Nanobody variants against a bacterial HPt domain

A histidine, the kind of residue that gives histidine phosphotransfer (HPt) domains their name, lay beside a tyrosine in the helical site studied here. The target was a bacterial HPt domain-containing protein, and the binder was a nanobody (VHH). Every structure was predicted, and every binding outcome was inferred from those models without measurement.

Target sequence: MDAPNSLTVLDRDQLRDITMDDDSLMREILSVLVDDTRRQMELLDSAIRDQDVTRCMRLAHYSKGACANVGANSAAAILKDIESKASNREFHACEAALGRLGQEMELLRSAAIAL

Starting nanobody: QLQLVETGGGLVKPGGSLRLSCVVSGFTGALYEDAWVRQAPGKELEWVSDIWNIGGLKYYADSVKGRFTISTDNAKNTLYLQMSSLKPEDTAVYYCARLVLGPGGSLDYWGQGTQVTVSS

Computed backbone of the complex, before any changes:
């Protein structure tokens, strides 16, 4: 049984397939994703502090979709966890997961540079 | 400038079907999410379904799961919402929207909406 930590930072095969092996497009997509996710993390941090369940879930859902779509599966899993924890009003767990997401974004940026 | 135009709304009886179309014109970025959003009379906006351009990841609200299908035809720059088993509570203005992610931020673009009315 696989644990969540078996997920990759970036599924390069998925990203390569959907971009038709265009290295420039792959880098652009990942750069745009990382920048957008960091902006969403600021909004999500605010929503967590405000204990705003609806806003937390909406923001987490959006960023989860964005990350999963390009193959950033570990980040997507963290965002799914935030969405779930917010729905149960477990805001300190959301805050901890947001910290893990920050670390994941650094890993994802490194993966993007290596392309 | 990016423009979205919805068509396909109308009056339909309960249990009926309808297909909404959203034709997108203009330049768009490399990464975007297309969505169908509805607003019933006196209600807040409800995100009904969305689909990402890269990878095709889809979402459906619980209220429409199993009855609605989102899809795209990239050759025609068209987003679709196939609605079946329609219920009176599906009555709403349906908007298509595209959220485009870019270097300086993300921008959302909305159509004008198309009315769907489910009534005997």

Residues were numbered sequentially along each chain, with no antibody numbering scheme. At the start, CDR2 residues W52, I54, L57 and Y59 covered the target helix from H61 to N69, with I54 also reaching target I18 and I29. Framework W47 met target R58. In CDR3, L99 lay against target Y62, and L101 against target V32 and D36. This design served as the first running best.

Mutant 1. L101F ranked worse than the start. The CDR3 leucine had rested on target V32 and D36, whereas the phenylalanine could not be placed reliably. The rigid ring may have been too bulky for that spot.

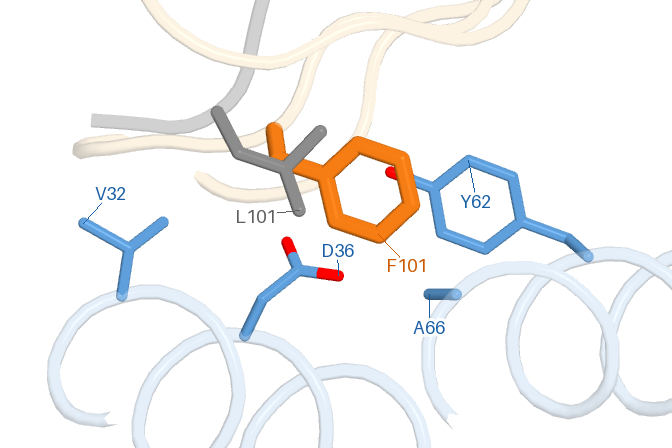
L101F near target V32, D36, Y62 and A66, with the old side chain in gray, the new one in orange and target residues in blue. Here and below, any dashes link polar atoms that lie close in one sampled model; some don't hold up in repeat predictions, and the text doesn't count them.

Mutant 2. L57H improved predicted binding and became the running best. In CDR2, the leucine had leaned on target G65; the histidine instead lay against target N69 and formed a backbone hydrogen bond with it. Another backbone bond to N69 passed from binder I54 to G56, and binder A30 came into contact with target E28. A polar ring probably suited the asparagine's amide, though the surrounding adjustments may also have contributed.

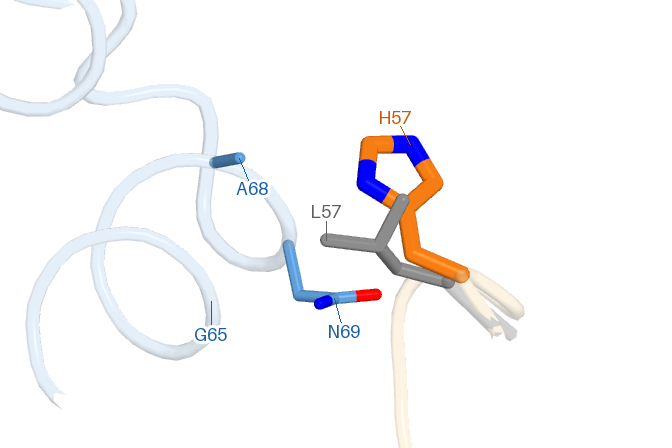
L57H with target G65, A68 and N69.

Mutant 3. S106W was predicted to bind far worse and was dropped. The CDR3 serine had only grazed target D36 and R39, and the tryptophan had no dependable placement. This charged margin may have offered little room for a large aromatic group.

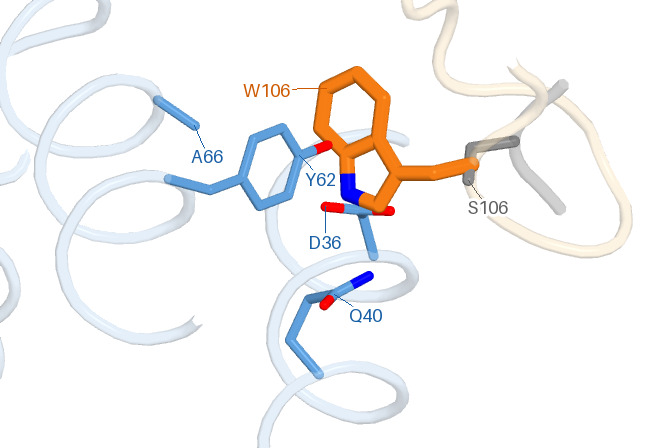
S106W laid onto the earlier design's pose, with target D36, Q40, Y62 and A66.

Mutant 4. With G105W, predicted binding was greatly reduced, so the glycine stayed. It had brushed target R39 from CDR3, while the tryptophan's position was uncertain. Either added bulk or the loss of glycine's backbone freedom could have disturbed the loop.

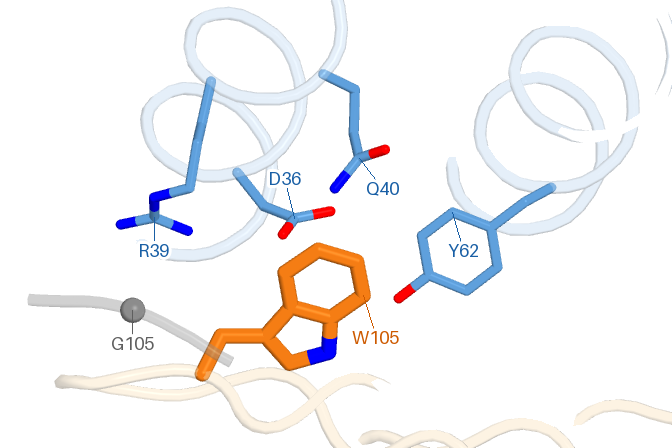
G105W beside target D36, R39, Q40 and Y62.

Mutant 5. A30I ranked better and was carried forward with L57H. The CDR1 alanine had reached only target E28; isoleucine kept that contact and added target L25 and I29. The longer, branched side chain probably covered a hydrophobic patch that a methyl group could not reach.

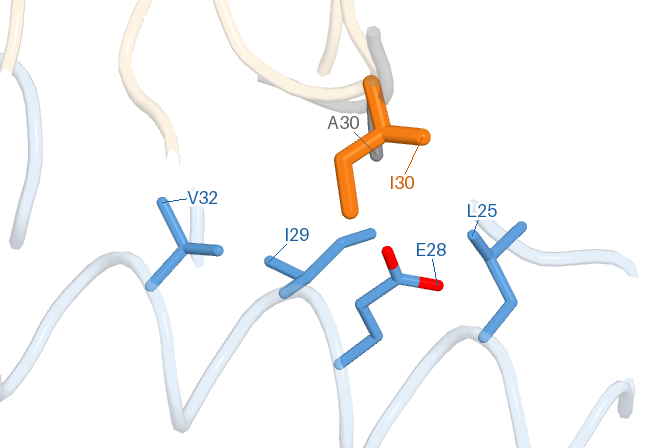
A30I with target L25, E28, I29 and V32.

Mutant 6. L101F, now made on A30I+L57H, ranked far worse than the running best. The leucine had been in contact with target D36, and the phenylalanine again lacked a reliable position. A loss in both backgrounds suggested that the ring itself fitted poorly, and leucine was retained.

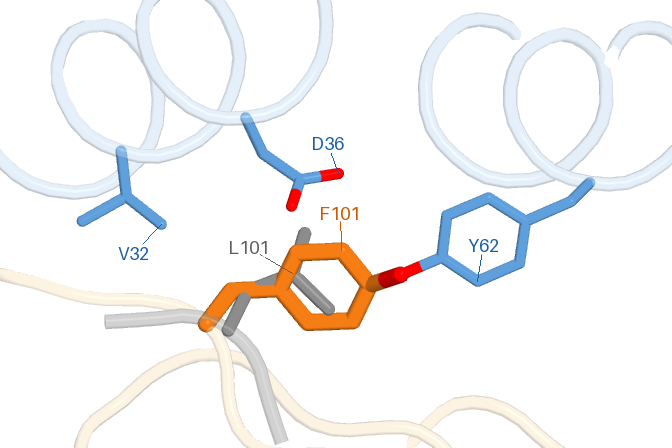
L101F with target V32, D36 and Y62.

Mutant 7. H57D sharply reduced predicted binding and was discarded. The histidine had by then been resting on target A68 and N69, with its backbone bond to N69. Aspartate instead formed a salt bridge with target K64, and the nanobody shifted. Binder I30 traded target E28 for I18, binder L31 met target N69, and binder G56 lost its backbone bond to N69. The new charge pair apparently did not repay the disrupted arrangement.

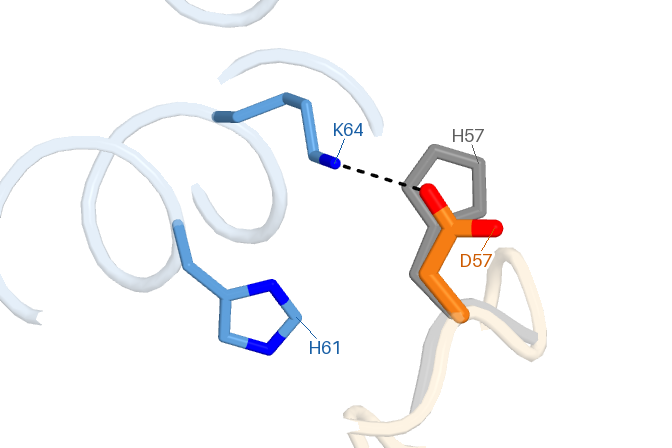
H57D with target H61 and K64, the old binder laid onto the new pose.

Mutant 8. N53S was predicted to bind much worse and was not kept. The CDR2 asparagine had made no consistent target contact, and the serine only skimmed target N69. Elsewhere, binder I30 lost target E28, binder L31 lost target V70, and the backbone bond to N69 moved from binder G56 back to I54. N53 may therefore have helped shape the loop that positioned its neighbours.

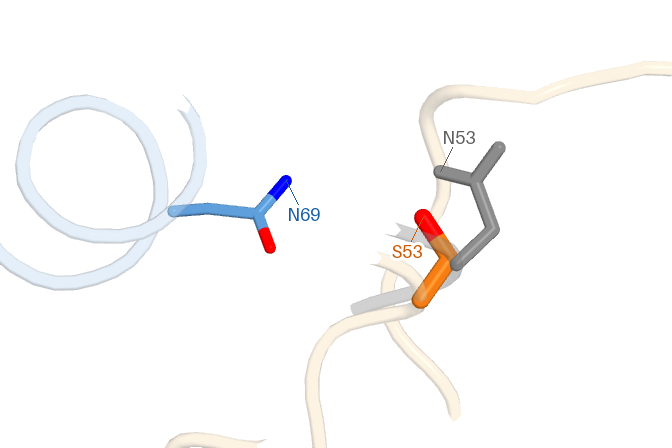
N53S near target N69.

Mutant 9. Y59N ranked far worse, leaving the running best as it was. Like the CDR2 tyrosine, the asparagine touched target H61. However, binder D50 lost its hydrogen bond to H61, and framework W47 lost contact with target R58. The larger aromatic ring seemed to support this whole corner of the interface.

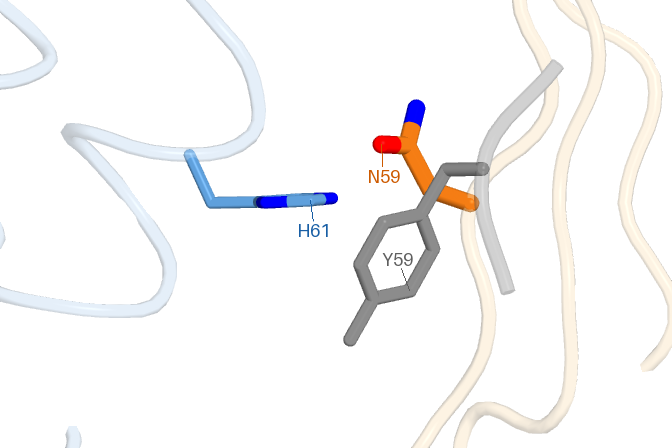
Y59N beside target H61.

Mutant 10. For W52Y, predicted binding was strongly reduced, and tryptophan remained. Its indole had stretched from CDR2 across target Y62, G65, A66 and N69, whereas the tyrosine could not be located with confidence. Glycine and alanine leave a shallow hollow on a helix, which the fused rings probably filled better than a single ring could.

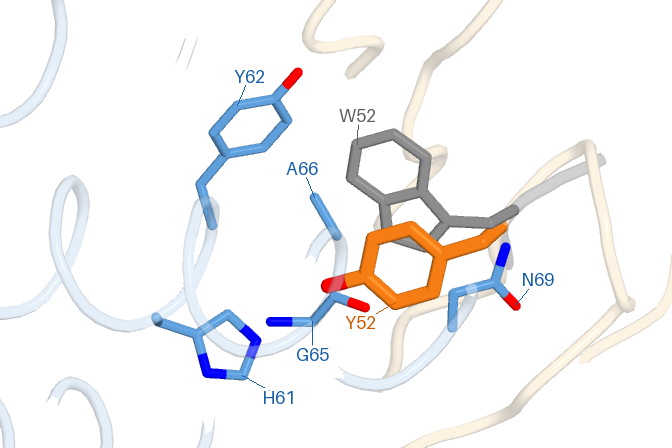
W52Y with target H61, Y62, G65, A66 and N69.

Mutant 11. Y59R was predicted to bind far worse and was set aside. The tyrosine had lain against target H61, but the model gave no trustworthy position for arginine. Together with Y59N, this suggested that neither a short amide nor a long cation could stand in for the ring.

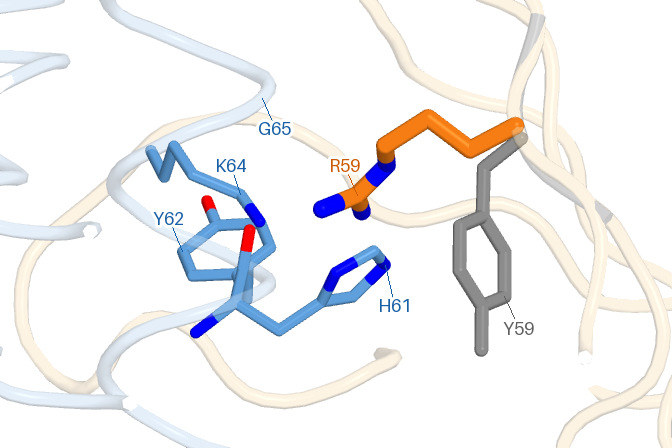
Y59R laid onto the earlier design's pose, with target H61, Y62, K64 and G65.

Mutant 12. L99I improved predicted binding, making A30I+L57H+L99I the running best. Both side chains sat against target Y62 from CDR3, so the contacts did not explain the gain. Branching closer to the backbone may have steadied the loop.

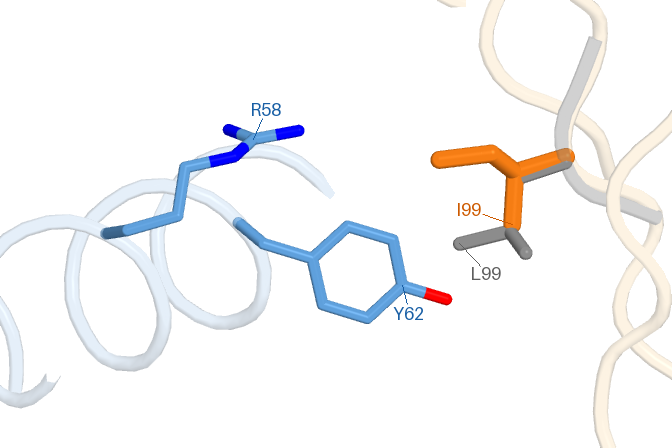
L99I with target R58 and Y62.

Mutant 13. I99V ranked better still, and valine replaced isoleucine in the running best. Target Y62 remained the partner, again leaving no explanation in the contacts. The order of valine over isoleucine over leucine was consistent with a preference for a compact, beta-branched side chain.

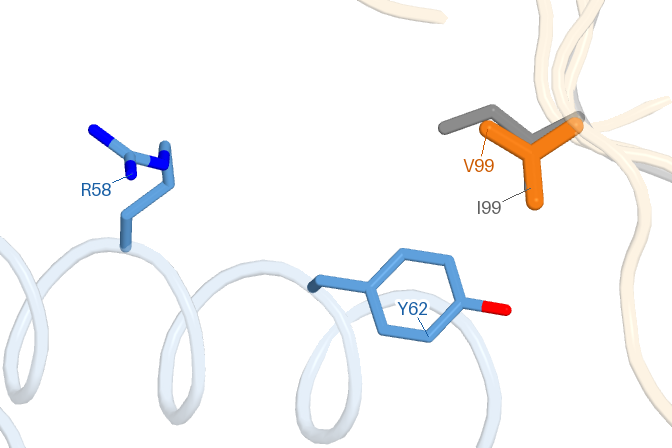
I99V with target R58 and Y62.

Mutant 14. G56Y was predicted to bind better and joined the running best. The tyrosine preserved the glycine's backbone hydrogen bond to target N69 and added contact with target Q14. Binder H57 also regained a contact with target A68 seen in an earlier design. The ring probably extended the CDR2 footprint without upsetting the backbone.

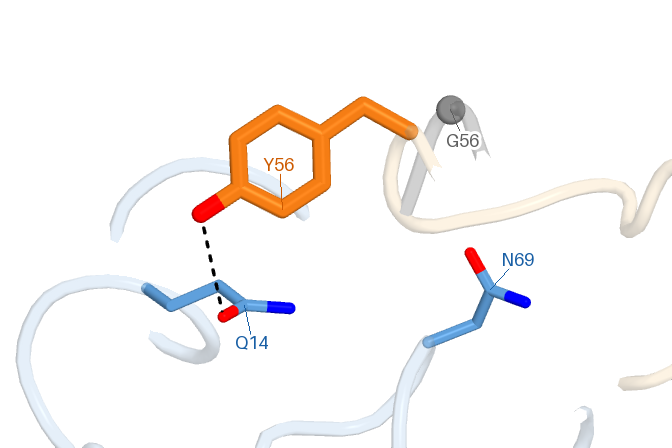
G56Y with target Q14 and N69.

Mutant 15. G102D left predicted binding essentially unchanged and was not carried forward. The CDR3 glycine had made glancing contact with target V32 and R39. Aspartate brushed only V32, while binder P103 settled against that valine. This position appeared peripheral enough to tolerate a negative charge without benefiting from it.

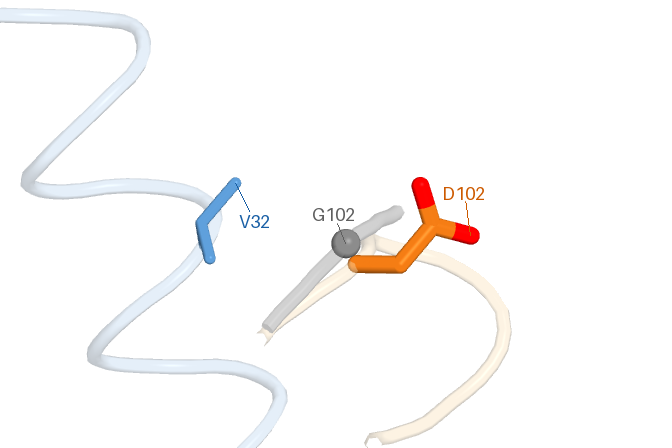
G102D near target V32.

Mutant 16. L101R ranked far worse, and the running best stood. The leucine had rested on target D36, while the arginine had no well-defined placement. Although arginine can pair with aspartate, no such pairing was established here. As with phenylalanine, a side chain larger than leucine may not have fitted.

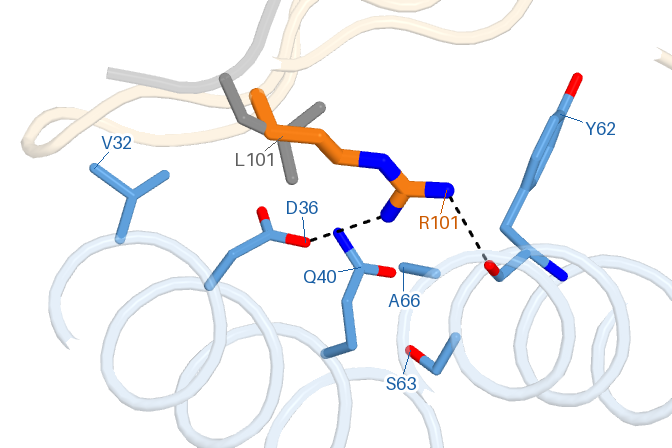
L101R with target V32, D36, Q40, Y62, S63 and A66.

The overall best was A30I+G56Y+L57H+L99V. It ranked far better than the start, and its interface was predicted with confidence.

Final nanobody: QLQLVETGGGLVKPGGSLRLSCVVSGFTGILYEDAWVRQAPGKELEWVSDIWNIGYHKYYADSVKGRFTISTDNAKNTLYLQMSSLKPEDTAVYYCARVVLGPGGSLDYWGQGTQVTVSS

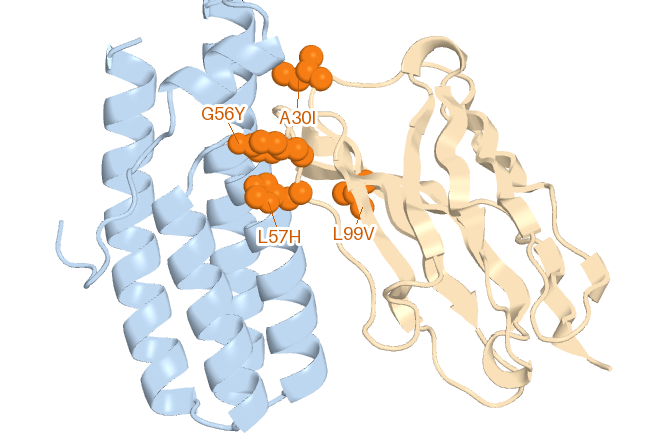
The whole final complex, with the target in pale blue, the binder in pale orange and side chains that differ from the start as orange spheres.

The predictions favored a binder whose CDR2 covered the target helix from H61 to N69. Binder W52 supplied a broad ring over target Y62, G65, A66 and N69. Binder Y56 and H57 formed backbone hydrogen bonds with target N69 while reaching target Q14 and A68, respectively. Target H61 was met by an aromatic ring at binder 59 and a hydrogen bond from binder D50, with framework W47 on target R58 nearby.

Around that centre, the models favored aliphatic side chains of matched size: binder I30, L31 and I54 on the patch formed by target I18, L25, I29 and V70, a compact valine at binder 99 against target Y62, and leucine at binder 101 beside target D36. They argued against phenylalanine or arginine at binder 101, tryptophan at 105 or 106, and aspartate at 57 despite its salt bridge. They also disfavored the replacements tried for binder W52, Y59 and even N53, which had no steady target contact of its own.